# Nanobody designs against a bacterial anti-sigma factor antagonist

Target, a bacterial anti-sigma factor antagonist: MSLQITSSQSDAGVMIKLTGTVDTKTAPDLLLKLTELDLPSLSELKVDMHEMTFMSSAGLRALLFAKQKMDQNSTLIVYGACDGVVDTIKKTGLTQAIVISEE

Starting nanobody, numbered sequentially along the chain: QVQLQESGGGLVQAGGSLRLSCAASGSTFIFIFMGWYRQAPGKQREFVAISDGDFDVYAGSVKGRFTISRDNAKNTVYLQMNSLEPEDTAVYYCNVLGGFRDYWGQGTQVTVSA

Predicted complex (target, then binder):
């Protein structure tokens, strides 16, 4: 399984696009990418999941890591997640940290 | 309350090795992430290494030279630093993440002389 991560940056925030699968083998790549961002300075981090087929618990832990390094008034927004990923975020209680967009 | 106690810093010659330890106490929580950051004089604090328990991630500048490891029974994270260079000189901070809380140690000085 493979994962492609692309990002775009601006003064207002960062968007990361995930293509493929976030599983135990690829979650380290996601975590590394997140550590490379200046997370404390971000007001918003957008995660585009339209082309993502699966996200494991390791991937969700990486997103939680990112939110915890961001300012408490900042927002981590997930876009385009499939029903299975959305359900998993809700069942694990991560909606307290992660905003799910309907776009 | 979680308290982090770092040890193992010091002065070493270039090419040498040091092993940092950080023990977490005052908590029965299992920490999701345990890791290390560093801050050199006049620079921002930067990522060094982190362990999820399942996998480890390293900054590019230390990959292949530094090794992170954990002893979950002791709530302790280690950083083995080999082939040290003067550019590794910094205060090294232990960092652990449990639940929604982010904990930091007070730091331990590592100085690498030419």
């Amino acid at each position: 399984m493979s994962l492609q991560i692309t990002s775009s940056q601006s003064d207002a925030g960062v968007m990361i696009k995930l293509t493929g699968t976030v599983d135990t083998k690829t979650a380290p790549d996601l975590l590394l990418k997140l550590t490379e961002l200046d997370l404390p300075s971000l007001s918003e981090l957008k995660v585009d999941m339209h082309e993502m087929t699966f996200m494991s618990s390791a991937g969700l832990r990486a997103l939680l890591f990112a939110k915890q390094k961001m300012d408490q008034n900042s927002t981590l927004i997930v876009y385009g997640a499939c029903d299975g990923v959305v359900d998993t975020i809700k069942k694990t209680g991560l909606t307290q940290a992660i905003v799910i967009s309907e776009e | 309350q979680v308290q982090l106690q770092e040890s193992g810093g010091g002065l070493v010659q270039a090419g040498g090795s040091l092993r940092l330890s950080c023990a977490a106490s005052g908590s029965t929580f299992i920490f999701i992430f345990m890791g290390w950051y560093r801050q050199a004089p006049g620079k921002q604090r930067e990522f060094v290494a982190i362990s999820d328990g399942d996998f480890d991630v390293y900054a590019g500048s230390v990959k292949g030279r530094f090794t992170i490891s954990r002893d979950n029974a002791k709530n302790t994270v280690y950083l083995q630093m080999n082939s040290l260079e003067p550019e590794d000189t910094a205060v090294y901070y232990c960092n652990v993440l449990g639940g929604f809380r982010d904990y930091w140690g007070q730091g331990t000085q590592v100085t690498v002389s030419a």

All structures and outcomes here are computed rather than measured, and real binding may differ.

## 1. D102Y

The binder's Asp102, in CDR3, forms a salt bridge with target Lys69. D102Y likely makes a far poorer binder than the running best, the starting nanobody. The variant cannot be placed reliably on the target. Neutral tyrosine cannot replace the charge pair, which probably contributes to the loss.

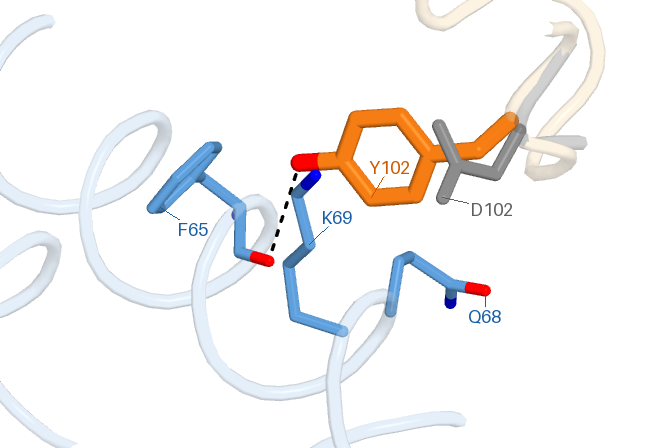
D102Y near target Phe65, Gln68 and Lys69, with the old side chain gray, the new one orange and target residues blue. Here and below, any dashes link polar atoms that lie close in one sampled model; only those that persist from model to model count as bonds in the text.

## 2. D54G/F55M/N95F/R101F

In CDR2, Asp54 pairs with target Arg61, and Phe55 lies against target Ala27, Pro28 and Leu31. In CDR3, Asn95 hydrogen-bonds to target Lys69, and Arg101 grazes target Gln68. With these swaps, binding would probably be severely compromised. No dependable complex emerges. Losing polar partners for both basic target residues is one plausible cause.

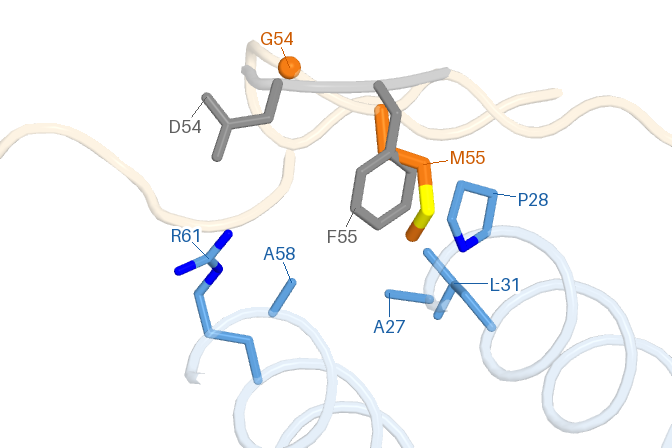
F55M and D54G laid onto the earlier pose, near target Pro28, Leu31 and Arg61.

## 3. D52R/F55V/L97I/F100S

Binder Asp52 also pairs with target Arg61, and Phe55 covers the patch around target Pro28. In CDR3, Leu97 meets target Phe65 and Gln68, and Phe100 meets target Leu64 and Gln68. The combination is predicted to reduce affinity sharply. Its placement is uncertain, but an arginine facing Arg61 could be repelled, and valine and serine offer less surface than aromatic rings.

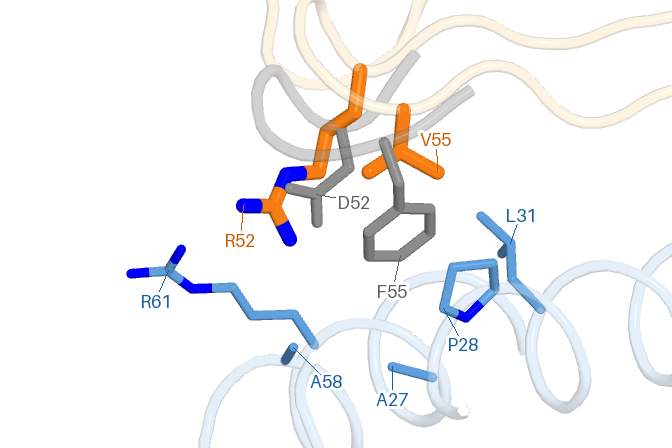
F55V and D52R near target Pro28, Leu31 and Arg61.

## 4. Y58W

Tyr58, in the binder's CDR2, only brushes target Leu32. The Y58W variant keeps about the same predicted affinity and is not carried forward. Tryptophan is just as peripheral, which may explain the indifference. Binder Phe100 picks up target Leu94 and binder Trp104 reaches target Lys69, without evident benefit.

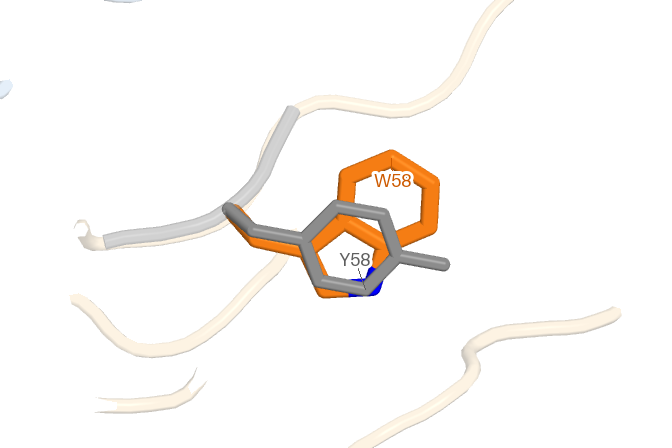
Y58W, with no target residue close enough to be drawn.

## 5. F55S/D102W

Binder Phe55 covers target Ala27, Pro28 and Leu31, while Asp102 pairs with target Lys69. F55S/D102W likely gives a poorer binder than the running best.

Ser55 barely reaches Pro28. Trp102 spreads over target Phe65, Gln68 and Lys69 and takes up a hydrogen bond to the Gln68 backbone, while binder Phe100 loses its bond to that residue. The added surface apparently cannot repay the lost ring and salt bridge. The contacts do not explain why this fares better than D102Y.

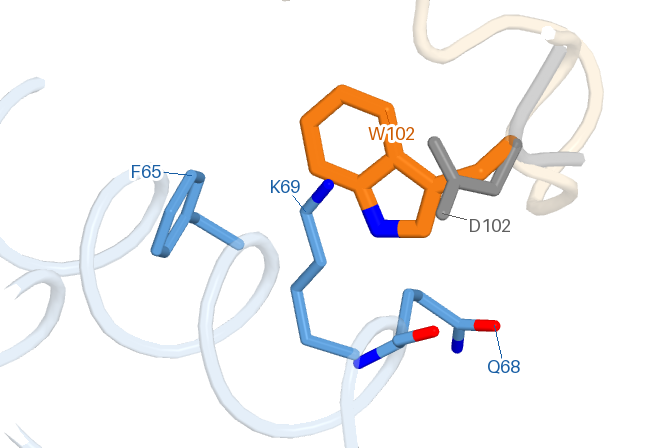
D102W beside target Phe65, Gln68 and Lys69.

## 6. I32Y/D52Y/N95E/D102W

Binder Ile32, in CDR1, and Asp52 engage target Arg61, while Asn95 and Asp102 hold target Lys69. If these swaps were made, binding would probably be badly weakened. The model settles on no trustworthy arrangement. Bulky aromatics replace both aspartates, and Glu95 seemingly cannot compensate.

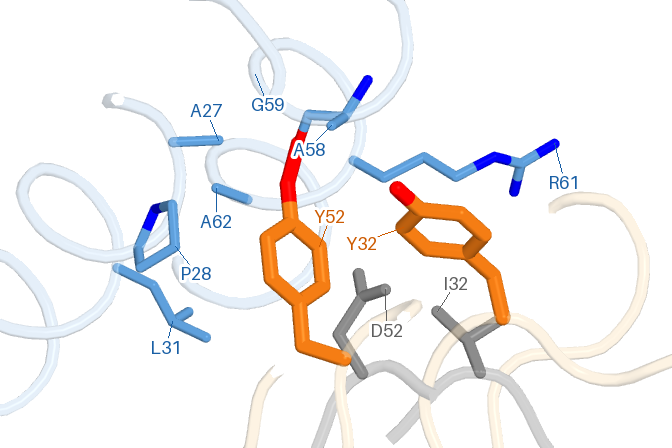
D52Y and I32Y near target Leu31, Ala58 and Arg61.

## 7. F31P/F33N/L97Q/F100L

In CDR1, Phe31 has no steady target contact, while Phe33 touches target Leu31, Arg61 and Phe65. Binder Leu97 and Phe100 lie along the target helix bearing Leu64, Phe65 and Gln68. The swaps are predicted to preserve affinity, and the running best stands.

Asn33 only skims the target, and Leu100 shifts to target Gln96. Gln97 hydrogen-bonds to Gln68 and the Phe65 backbone, perhaps offsetting the lost aromatic contacts.

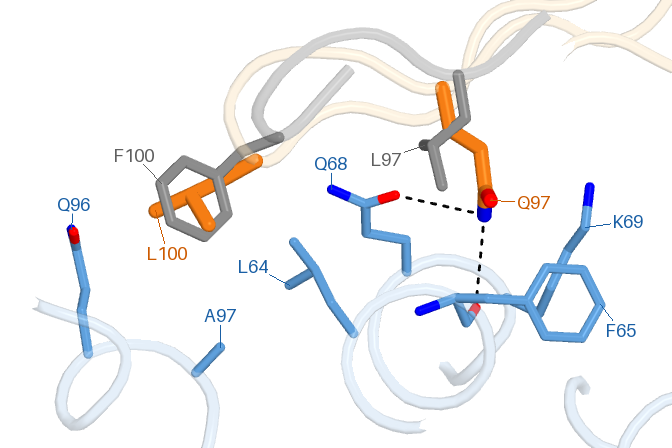
F100L and L97Q near target Phe65, Gln68 and Gln96.

## 8. F33M/L97Q

Binder Phe33 sits against target Leu31, Arg61 and Phe65, and Leu97 against target Phe65 and Gln68. The F33M/L97Q variant gains predicted affinity and becomes the running best.

Met33 retains Leu31 and Arg61, Gln97 keeps leucine's partners without the hydrogen bonds seen in design 7, and binder Trp104 reaches target Lys69. Flexible methionine may fit better than a rigid ring, though this design alone cannot separate the swaps.

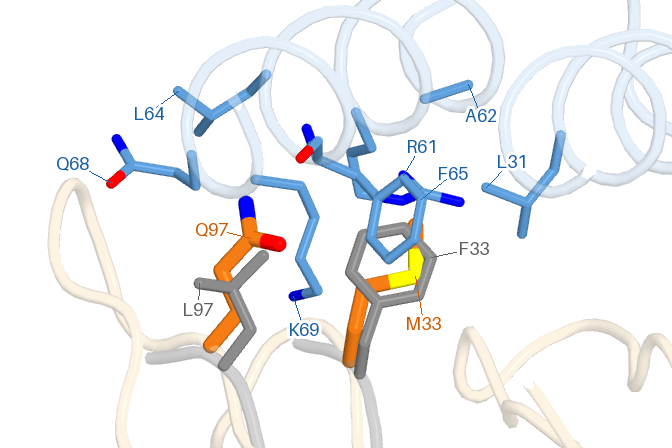
F33M and L97Q near target Leu31, Arg61, Phe65 and Gln68.

## 9. I50N/F100L

Ile50, in CDR2, contacts target Leu31 and Phe65. Binder Phe100 now rests on target Leu64, Leu94, Gln96 and Ala97, its backbone bonded to target Gln68. I50N/F100L is likely a much poorer binder than the running best.

The binding geometry is unresolved. Since design 7 tolerated Leu100 in another context, suspicion falls on placing polar asparagine against a hydrophobic surface.

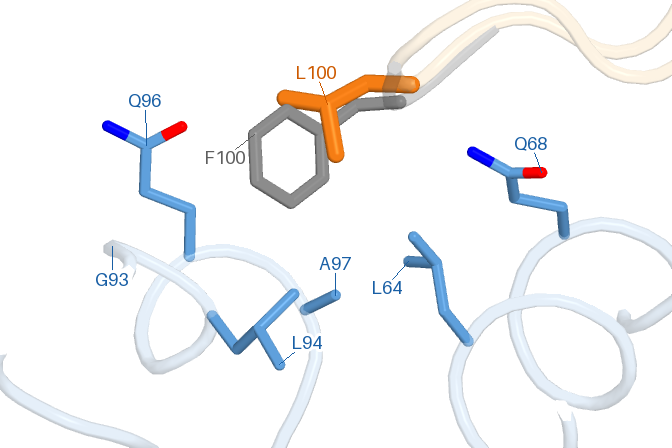
F100L near target Leu64, Gln68 and Leu94.

## 10. Q97L

Binder Gln97 lies against target Phe65 and Gln68. With leucine restored, binding would probably be improved, and this becomes the running best.

Leu97 keeps both partners and adds target Leu64, so a nonpolar side chain seems to suit this helix face. Only F33M now differs from the start, which credits methionine with the predicted gain over that sequence.

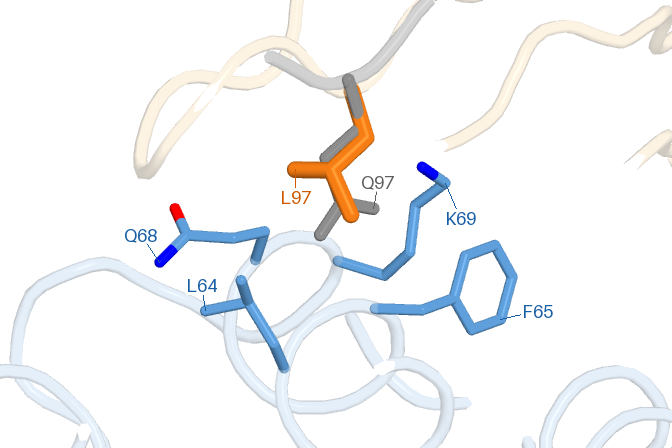
Q97L beside target Leu64, Phe65 and Gln68.

## 11. F55V/L97I

Binder Phe55 spans target Ala27, Pro28 and Leu31, and Leu97 spans target Leu64, Phe65 and Gln68. Compared with the running best, the pair is predicted to reduce affinity greatly.

Val55 keeps only Pro28, Ile97 loses Leu64, and binder Trp104 leaves target Lys69. Both replacements are hydrophobic but branch close to the backbone, suggesting that reach and shape matter here.

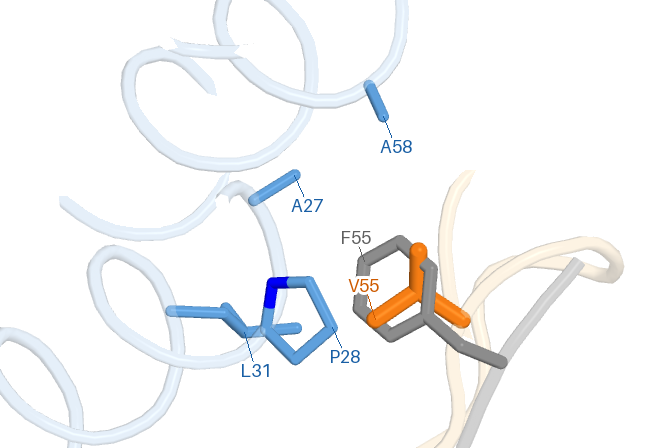
F55V near target Ala27, Pro28 and Leu31.

## 12. I32N/F55L/L97Y/R101L

Binder Ile32 leans on target Arg61, Phe55 on the target's Pro28 patch, and Leu97 on the helix around target Phe65. Arg101 has no lasting contact. This variant loses much of its predicted affinity. With no credible complex to inspect, the cause is unclear, though the swaps alter hydrophobic contacts in every CDR.

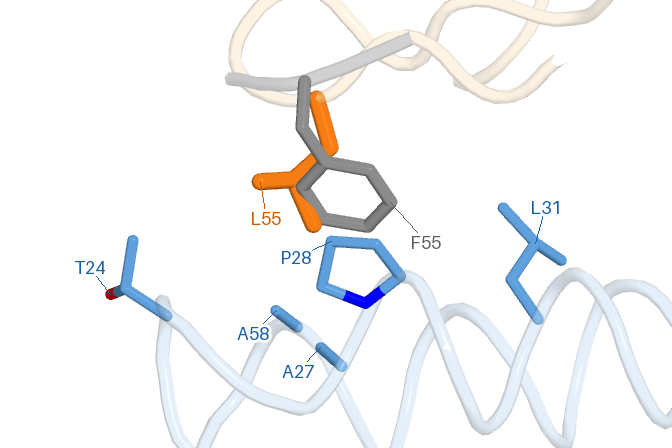
F55L near target Ala27, Pro28 and Leu31.

## 13. M33V/G99E

Binder Met33 contacts target Leu31, Arg61 and Phe65, while Gly99 in CDR3 grazes target Leu64. M33V/G99E likely binds far more poorly than the running best.

Val33 scarcely reaches Phe65, and Glu99 only brushes target Gln68. Binder Leu97 and Phe100 both lose Leu64, although Gly98 gains a backbone hydrogen bond to Gln68. Valine may leave a gap, and replacing glycine may reshape the loop.

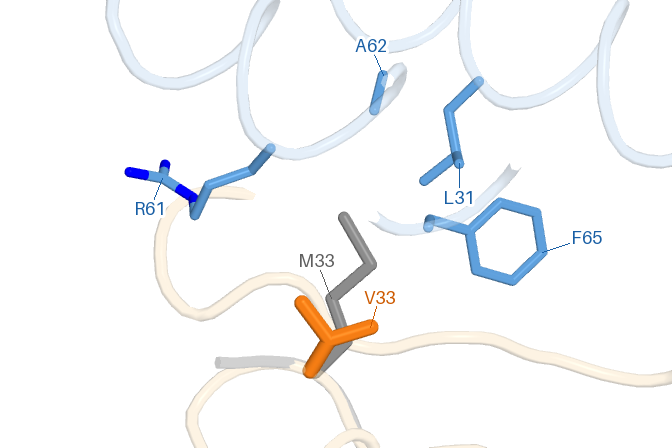
M33V near target Leu31, Arg61 and Phe65.

## 14. F31P/G53L/D54E/Y58G

Binder Phe31 and Gly53 make no steady target contact, Asp54 pairs with target Arg61, and Tyr58 skims target Leu32. With these swaps, binding would probably be improved, and all are carried forward.

Leu53 now rests against Arg61. The longer Glu54 keeps the salt bridge and adds a hydrogen bond to Thr24 in a target loop. Pro31 and Gly58 stay peripheral, while framework Tyr37 gains target Phe65 and framework Phe47 gains target Leu31 and Leu32. Fuller coverage around Arg61 is a plausible reason, but no swap is isolated.

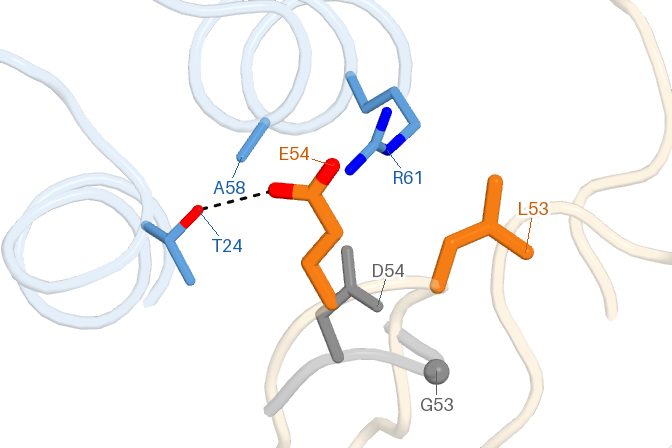
D54E and G53L near target Thr24, Ala58 and Arg61.

## 15. L53M/F55Y/N95D/D102R

Binder Leu53 touches target Arg61, and Phe55 now reaches target Ala58 as well as the Pro28 patch. Asn95 and Asp102 hold target Lys69. The swaps are predicted to reduce affinity relative to the running best.

Met53 keeps Arg61, but Tyr55 loses Ala58. Asp95 takes over the salt bridge, while Arg102 hydrogen-bonds to the backbone of target Gln68. A positive charge near Lys69, or a hydroxyl on the nonpolar patch, may be the cost.

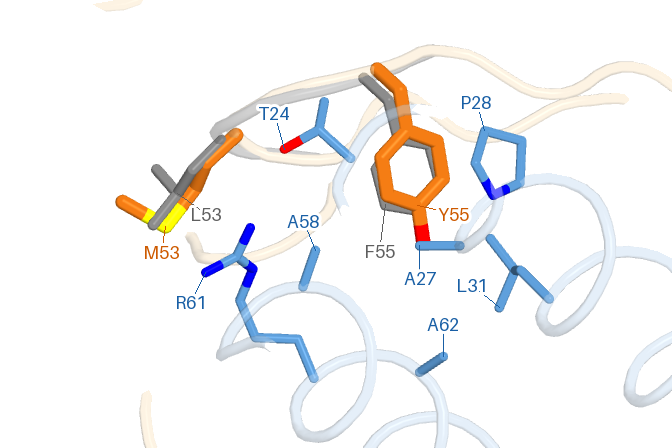
F55Y and L53M near target Pro28, Ala58 and Arg61.

## 16. F55Y/V57P

Binder Phe55 covers target Ala27, Pro28, Leu31 and Ala58, and nearby Val57 meets target Pro28 and Leu32. The F55Y/V57P variant suffers a large predicted loss of affinity, so the running best stands. Its position on the target is undetermined. Proline may distort CDR2, compounding any cost of tyrosine.

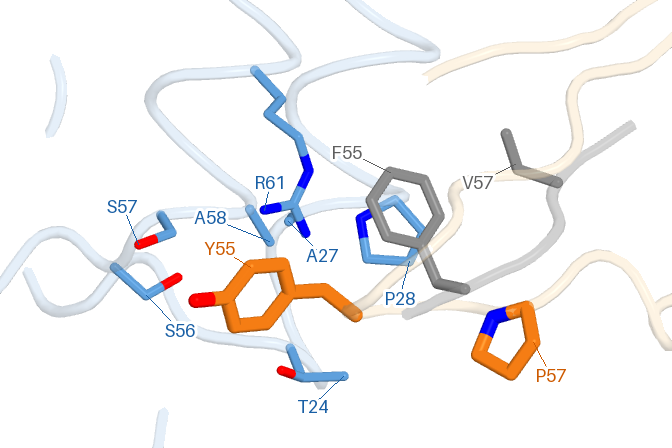
F55Y and V57P laid onto the earlier pose, near target Ala27, Pro28 and Ala58.

## The final design and what the target wants

Design 14 is best overall, carrying F31P/F33M/G53L/D54E/Y58G. It is predicted to bind far better than the start, with a confidently modelled interface.

Final sequence: QVQLQESGGGLVQAGGSLRLSCAASGSTFIPIMMGWYRQAPGKQREFVAISDLEFDVGAGSVKGRFTISRDNAKNTVYLQMNSLEPEDTAVYYCNVLGGFRDYWGQGTQVTVSA

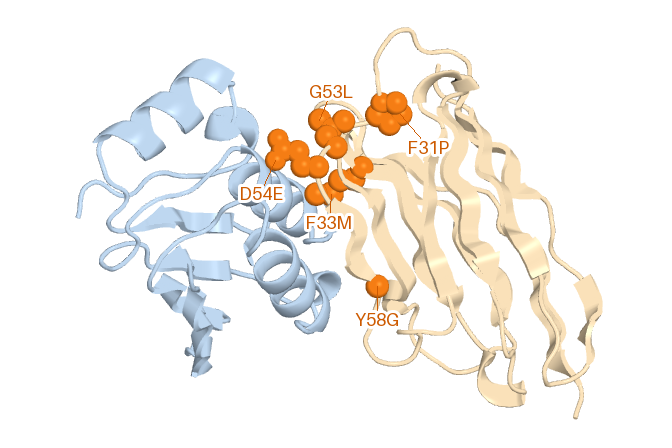
The final complex, with the target pale blue, the binder pale orange and side chains that differ from the start as orange spheres.

The predictions favor hydrophobic coverage of the target helices around Leu31, Leu64 and Phe65. Binder Met33 and Leu97 have the clearest support, preferred to phenylalanine and glutamine respectively. Ile50, Val57, Phe100 and framework Tyr37 and Phe47 complete the surface. Phe55 appears suited to the target's Pro28 patch: every design replacing it fares worse, though it never changes alone.

They also favor acidic and polar partners for the target's basic residues: binder Asp52 and Glu54 for Arg61, with Ile32 and Leu53 alongside, and binder Asn95 and Asp102 for Lys69. Binder positions 31 and 58 look permissive.

The predictions argue against removing or reversing those negative charges. With less certainty, because the swaps come in groups, they also disfavor valine at binder position 33, asparagine at 50, small residues at 55, proline at 57 and isoleucine at 97.